# Nanobody substitutions against a Neisseria DUF5071 protein

The target is a DUF5071 domain-containing protein from Neisseria.

Target sequence: MFKDELNEFIRLISDPESELDEWYLSDFKDEHIWKMQSYEAFSCLREAVPYLFAYPRYGYELLEIISALKETSDTTELFYEPGIVPLLIDLYKEDSYLINMVKRIFNCRYGKLSLSG

Starting nanobody, numbered sequentially along the chain: QVQLQESGGGLVQPGSSLRLSCAASGFTSDDYLDHWVRQAPGKGPEWVSSIWNDNGVTNYATSVKGRFSISRDNPSKTLYLQMNSLRPEDSAVYYCARMEGSPSSSSGSDGYYRGQGTQVTVSS

A model of the two together, with the target as the first chain:
């Protein structure tokens, strides 16, 4: 199952003893994502979103994975609750590169969200 | 009817401790991530801490690391936030939230739920 592969990926990149080459992320996408059918990629996309809050240290890898899943799903449907976007912006507030990734992937303007009710 | 209900907020002095609780009811899955969010007047929401139910992995915002501790009690279905060494900048409404790990395609909210919040005020 994709969550098992994602959990193993997190374990590998978090282990200081792991011998990762420069292709570790593209290899994960090649093996587990680009082969998916659109409906499968959409399901996995929704499953991956909580990982951003579970593993904020690996925001780059997870946002790249989510981006690949979104592309493969070829979806125009929302895969997230819009209220999480300001939380993601806050989560990555020290890293403008990650903030730009969030803005591209979550196609929702952060500054236009109402704070009232 | 799923519900998240926060409690345990209050008015305290700087350096005090508080423990927030979040009671969860009506959920049928055990694959979820719980987190605490806070929002002060006139500011955007701030992610505080998270815990994954399956493996117990925890994370904290830099501003609270070492002072706050997230935990859960599975039998009582209760999430906790222990807040120590409170500072005036910790003053906010605190919300608990739950993200389902395997959201159903029939779920309208993509498996995201939030309580109504509990006020914490740290002031001399």
């Amino acid at each position: 199952m994709f969550k098992d592969e994602l959990n193993e990926f997190i374990r590998l990149i978090s282990d200081p003893e792991s011998e990762l080459d420069e292709w570790y992320l593209s290899d994960f996408k090649d093996e587990h994502i680009w082969k998916m059918q659109s409906y499968e990629a959409f399901s996995c996309l929704r499953e991956a979103v909580p990982y951003l809050f579970a593993y904020p240290r690996y925001g780059y890898e997870l946002l790249e994975i989510i981006s690949a899943l979104k592309e493969t799903s070829d979806t125009t449907e929302l895969f997230y609750e819009p209220g999480i976007v300001p939380l993601l912006i806050d989560l990555y507030k020290e890293d403008s590169y990650l903030i730009n990734m969030v803005k591209r992937i979550f196609n929702c303007r952060y500054g236009k969200l109402s704070l009232s009710g | 009817q799923v519900q998240l209900q926060e409690s345990g907020g209050g008015l305290v002095q700087p350096g005090s401790s508080l423990r927030l609780s979040c009671a969860a009811s009506g959920f049928t899955s055990d694959d979820y991530l719980d987190h605490w969010v806070r929002q002060a007047p006139g500011k955007g929401p701030e992610w505080v801490s998270s815990i994954w139910n399956d493996n117990g992995v925890t994370n904290y915002a830099t501003s609270v690391k070492g002072r706050f501790s997230i935990s859960r009690d599975n039998p009582s279905k209760t999430l906790y936030l222990q807040m120590n060494s409170l500072r005036p900048e910790d003053s906010a409404v605190y919300y608990c939230a739950r993200m389902e790990g395997s959201p159903s395609s029939s779920s309208g909210s993509d498996g995201y739920y939030r309580g109504q919040g509990t006020q914490v005020t740290v002031s001399s």

All structures and effects on binding here come from computation, not experiment.

## Round 1: D54S+G101M

The starting nanobody is the first template, the best design so far. Its Asp54 in CDR2 has no lasting target contact, while Gly101 in CDR3 hydrogen-bonds through its backbone to target Lys3. Does D54S+G101M weaken binding?

No, it strengthens predicted binding, and both substitutions enter the template. Ser54 still makes no lasting contact, whereas Met101 keeps the hydrogen bond and rests against target Pro50 and Tyr51. Covering these rings plausibly explains the gain, though neither substitution is tested alone.

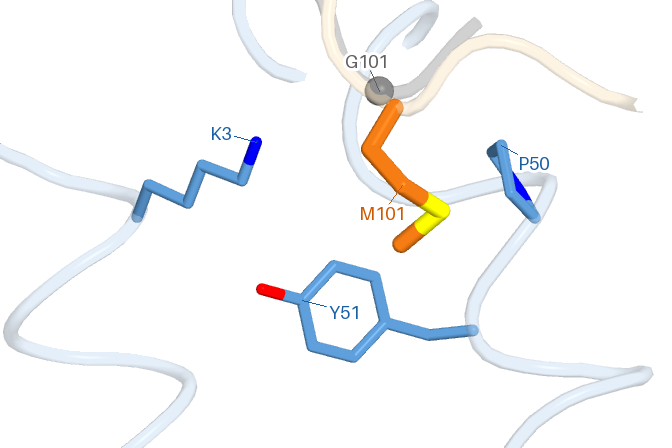
G101M beside target Lys3, Pro50 and Tyr51, with the old residue gray, the new one orange and target residues blue. Here and below, any dashes link polar atoms that lie close in one sampled model; some don't hold up in repeat predictions, and the text doesn't count them.

## Round 2: N55T+Y112K

Binder Asn55 in CDR2 hydrogen-bonds to target Tyr55, and Tyr112 in CDR3 lies against target Glu81 and Ile84. Does N55T+Y112K help or hurt?

It hurts predicted binding, so the template stands. Neither new residue holds a contact. The lost hydrogen bond, the lost aromatic packing or both could be responsible.

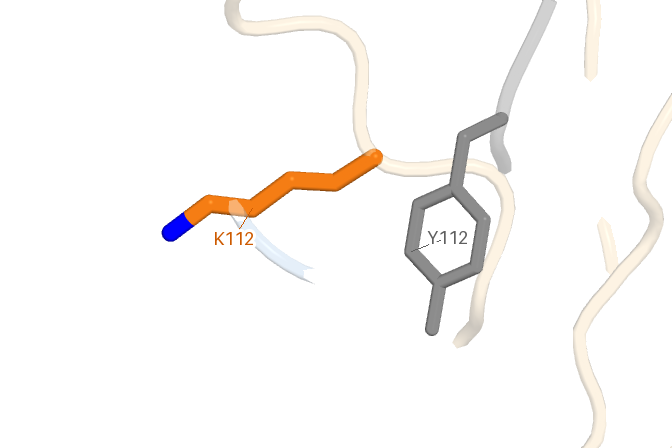
Y112K, with the old binder superimposed on the new pose.

## Round 3: W52L

Binder Trp52 in CDR2 touches target Tyr51, Ala54 and Tyr55. Is W52L neutral for binding?

No, it is predicted to be beneficial, and it joins the template. Leu52 retains contact with Ala54 and Tyr55 but leaves Tyr51. CDR3 also shifts its contacts, gaining some with target Val49, Tyr80 and Glu81 and losing some with Arg46. A smaller hydrophobic side chain may let the binder settle more comfortably.

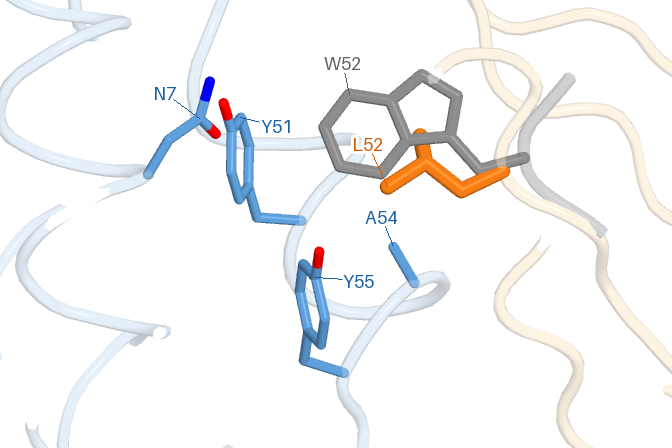
W52L with target Asn7, Tyr51, Ala54 and Tyr55.

## Round 4: G108P

Binder Gly108 in CDR3 has no stable partner on the target. How does G108P change binding?

It boosts modelled binding and is carried forward. Pro108 nestles against target Leu78 and Tyr80, and its backbone hydrogen-bonds to Arg46 and the Glu81 backbone. Nearby, binder Ser106 now reaches target Phe42. Proline probably stiffens this flexible, serine-rich loop while supplying nonpolar surface.

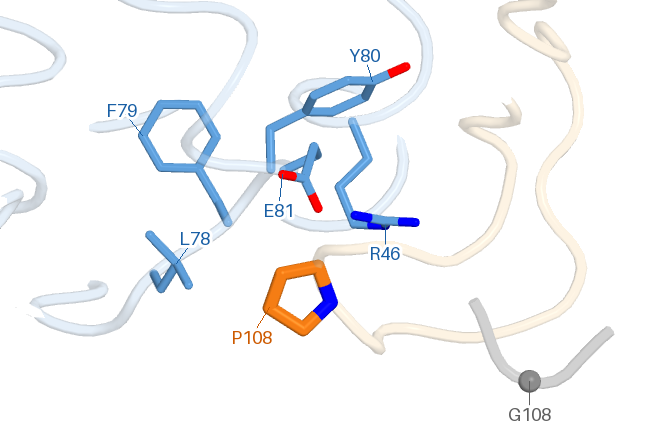
G108P with target Arg46, Leu78, Tyr80 and Glu81, the old binder superimposed on the new pose.

## Round 5: S106Y

Binder Ser106 in CDR3 sits against target Phe42. Does S106Y weaken binding?

Yes, in the prediction it does, and serine stays. Tyr106 still meets Phe42, but binder Met99 and Pro108 lose target Tyr80, and Pro108 loses its hydrogen bond to Arg46. The bulky ring may displace the loop.

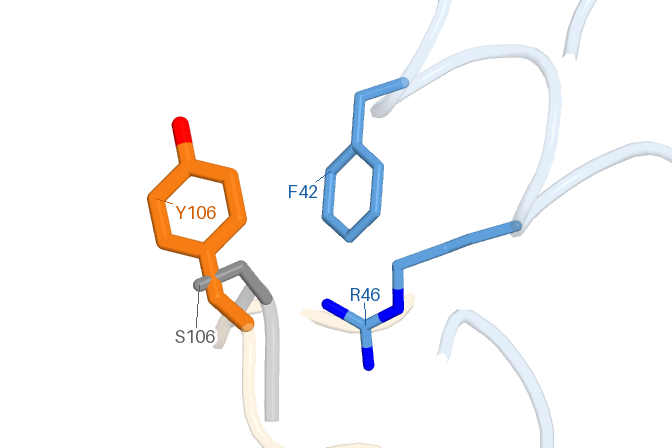
S106Y beside target Phe42 and Arg46.

## Round 6: L52K

Binder Leu52 contacts target Ala54 and Tyr55. Does L52K help or hurt?

It hurts predicted binding badly and is dropped. No reliable binding arrangement emerges, so the new contacts are unknown. Burying a charge against this largely nonpolar patch is the likely cost.

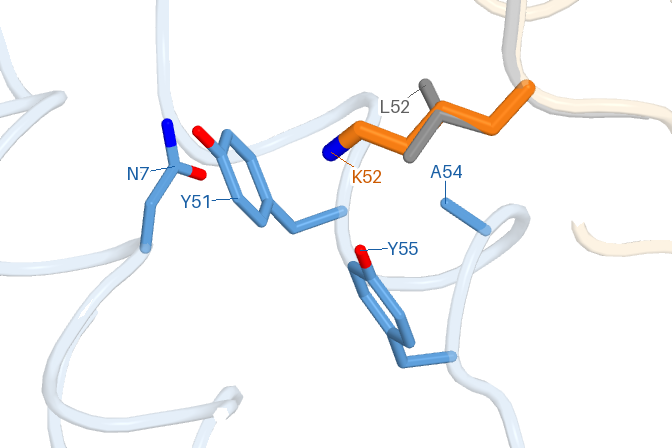
L52K overlaid on the template's pose, near target Tyr51, Ala54 and Tyr55.

## Round 7: S50Q

Binder Ser50 in CDR2 hydrogen-bonds to the backbone of target Phe53. Is S50Q a neutral change?

No, it is computed to be severely detrimental, and Ser50 remains. The variant cannot be placed on the target with confidence. Glutamine can also form hydrogen bonds, but may be too long to fit so near the target backbone.

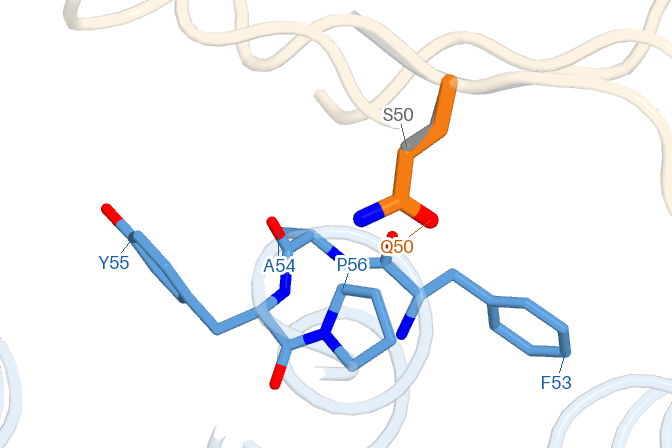
S50Q overlaid on the template's pose, near target Phe53, Ala54, Tyr55 and Pro56.

## Round 8: D31Y+Y112I

Binder Asp31 in CDR1 forms a salt bridge with target Lys3, while Tyr112 lies against target Tyr80, Glu81 and Ile84. Briefly, what does D31Y+Y112I do to binding?

It sharply erodes predicted binding, leaving the template unchanged. Tyr31 touches Lys3 and hydrogen-bonds to target Asn7 and Tyr51, but the salt bridge is gone. Ile112 keeps only Glu81, and binder His35, Leu52 and Met99 also lose contacts. The new hydrogen bonds apparently cannot offset these losses, though the blame cannot be divided between the substitutions.

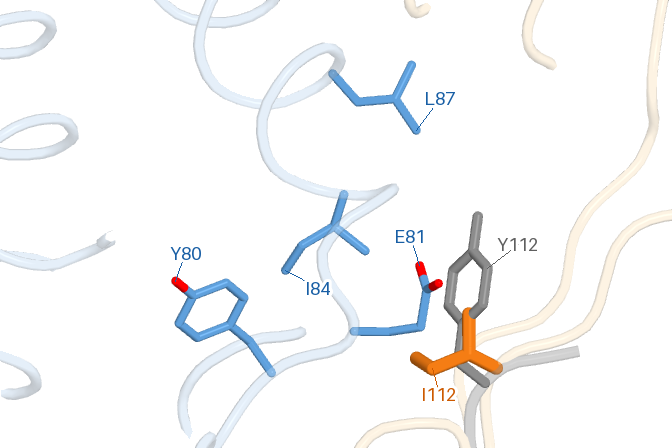
Y112I with target Tyr80, Glu81, Ile84 and Leu87.

## Round 9: L52M

The template's Leu52 leans on target Ala54 and Tyr55. Does L52M weaken binding?

No, predicted binding looks about the same, and leucine is retained. Met52 keeps Tyr55 and trades Ala54 for Tyr51. Although CDR3 loses contacts with target Lys3 and Phe42, a similarly sized hydrophobic residue seems an adequate replacement.

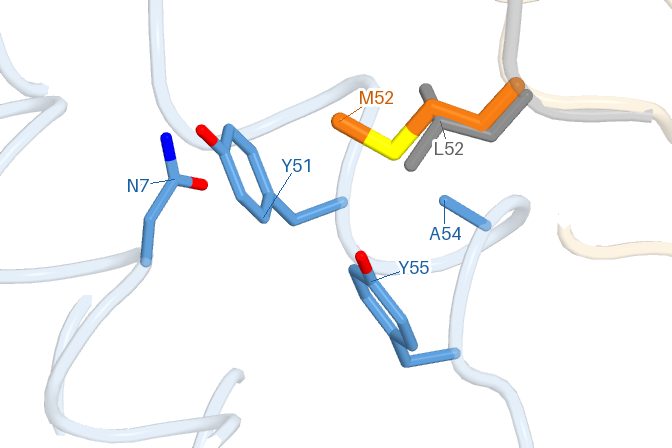
L52M with target Asn7, Tyr51, Ala54 and Tyr55.

## Round 10: M101Q

Binder Met101 covers target Pro50 and Tyr51 and makes a backbone hydrogen bond to Lys3. Does M101Q help or hurt?

It greatly hurts modelled binding, so methionine stays. The calculation yields no dependable complex. Glutamine is close to methionine in size, which suggests that its polar amide is the problem.

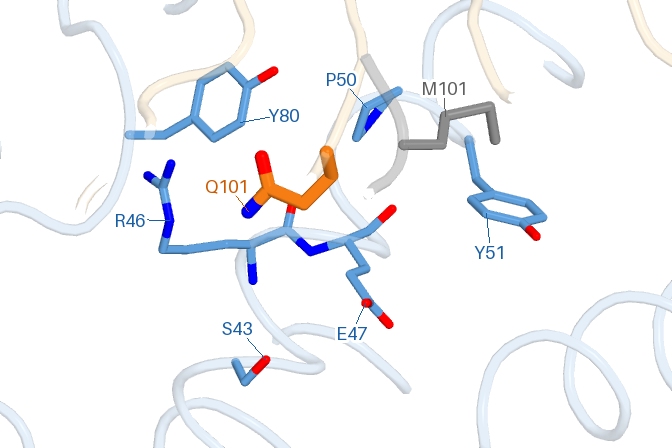
M101Q overlaid on the template's pose, near target Arg46, Glu47, Pro50 and Tyr51.

## Round 11: S106Y+P108S

Binder Ser106 touches target Phe42, and binder Pro108 engages Arg46, Leu78, Tyr80 and Glu81. Is S106Y+P108S neutral?

No, it is predicted to be detrimental and is set aside. Tyr106 only grazes Arg46, and Ser108 holds no contact, although binder Asp110 gains a salt bridge to Arg46. Since S106Y is unfavorable alone, the share due to P108S is unclear, but a more flexible loop does not appear to rescue the tyrosine.

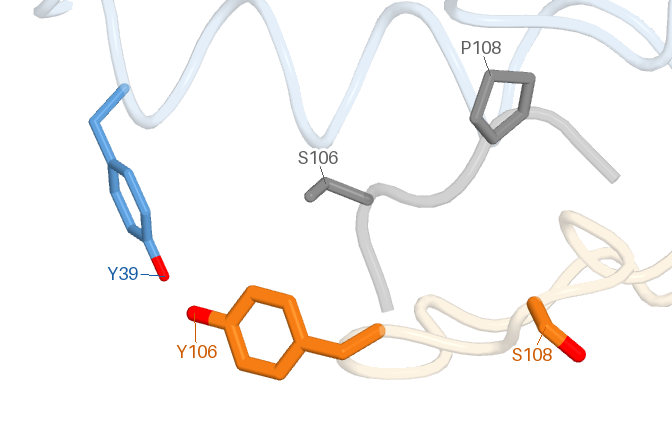
S106Y+P108S with target Tyr39, the old binder superimposed on the new pose.

## Round 12: N59K

Binder Asn59 in CDR2 hydrogen-bonds to the backbone of target Ala54 and touches Pro56. In short, how does N59K affect binding?

It erodes predicted binding severely and is not kept. The binder's position becomes uncertain. Lysine is longer and charged, and probably cannot reproduce asparagine's close fit against the backbone.

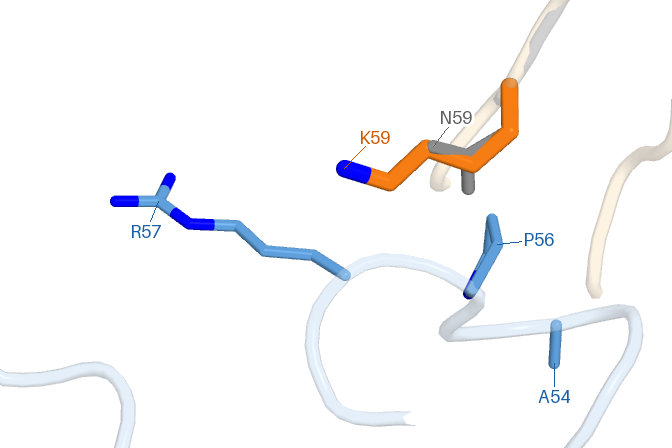
N59K overlaid on the template's pose, near target Ala54, Pro56 and Arg57.

## Round 13: L52M+P103D

Binder Leu52 meets target Ala54 and Tyr55, while Pro103 in CDR3 rests on target Arg46. Does L52M+P103D weaken binding?

No, computed binding is essentially unaffected, and the template stands. Met52 touches target Tyr51, Ala54 and Tyr55. Asp103 leaves Arg46 and makes a backbone hydrogen bond to target Ser43, while other contacts come and go. With L52M roughly neutral alone, proline at 103 appears dispensable.

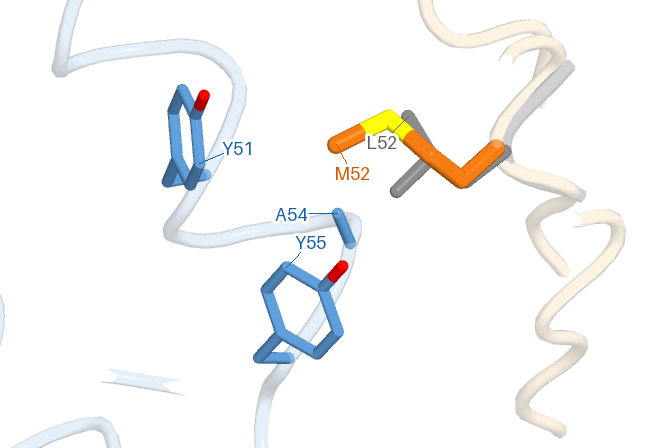
L52M beside target Tyr51, Ala54 and Tyr55.

## Round 14: M101L

Binder Met101 meets target Pro50 and Tyr51 with its side chain and Lys3 with its backbone. Does M101L help or hurt?

Neither, according to the prediction, so Met101 remains. Leu101 preserves all these contacts, suggesting that the site needs nonpolar bulk more than methionine specifically.

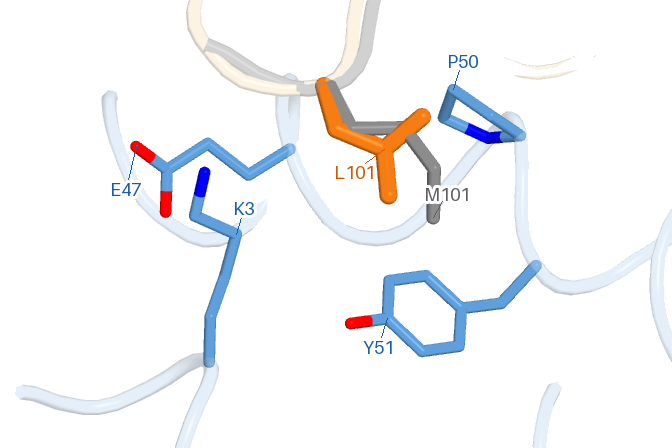
M101L with target Lys3, Glu47, Pro50 and Tyr51.

## Round 15: M101S

The template's Met101 still engages target Lys3, Pro50 and Tyr51. Is M101S neutral for binding?

No, it is predicted to be highly detrimental and is discarded. No trustworthy placement results. Serine is probably too small and polar to cover Pro50 and Tyr51. Lost packing may not be the whole explanation, because the starting design, which also differs elsewhere, docks with glycine here.

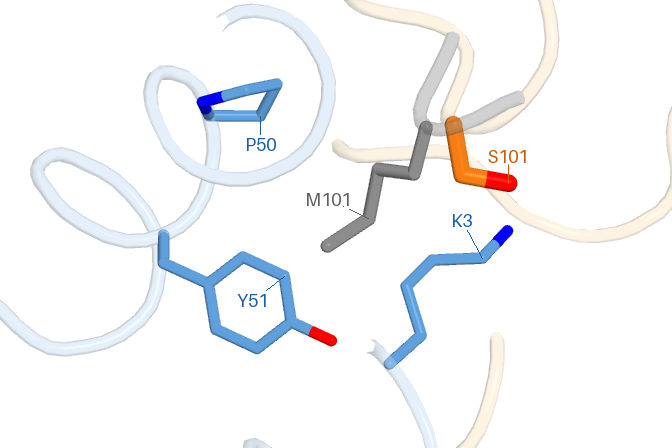
M101S overlaid on the template's pose, near target Lys3, Pro50 and Tyr51.

## What the predictions favor

The best design carries W52L+D54S+G101M+G108P and is predicted to bind far better than the start.

Its sequence: QVQLQESGGGLVQPGSSLRLSCAASGFTSDDYLDHWVRQAPGKGPEWVSSILNSNGVTNYATSVKGRFSISRDNPSKTLYLQMNSLRPEDSAVYYCARMEMSPSSSSPSDGYYRGQGTQVTVSS

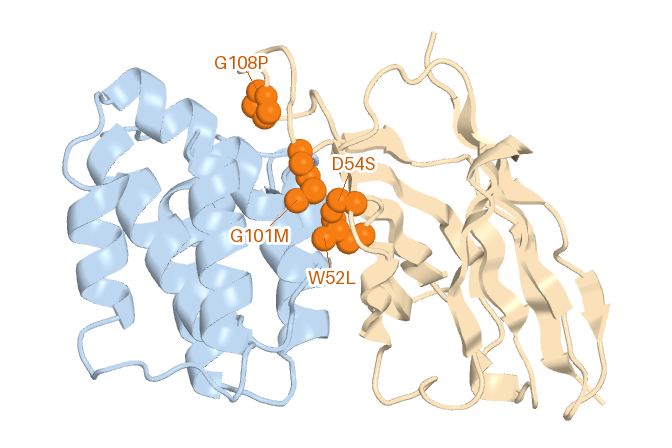
The final complex, with the target pale blue, the binder pale orange and side chains that differ from the start as orange spheres.

The predictions favor medium-sized hydrophobic side chains, leucine or methionine, at binder positions 52 and 101, facing the target surface from Pro50 to Tyr55. They also favor proline at 108, against target Leu78 and Tyr80, and the short polar residues Ser50 and Asn59, which hydrogen-bond to the target backbone.

Binder Asp31, Asn55 and Tyr112 seem worth keeping, although the evidence comes only from paired substitutions. Binder Leu33, His35 and Met99 surround target Phe53, while framework Val37, Pro45 and Trp47 cover the helix bearing Leu87 and Leu91; these positions are untested. Position 103 appears more tolerant.

The changes to avoid, on these predictions, are lysine at 52 or 59, polar residues at 101, and extra bulk such as glutamine at 50, tryptophan at 52 or tyrosine at 106.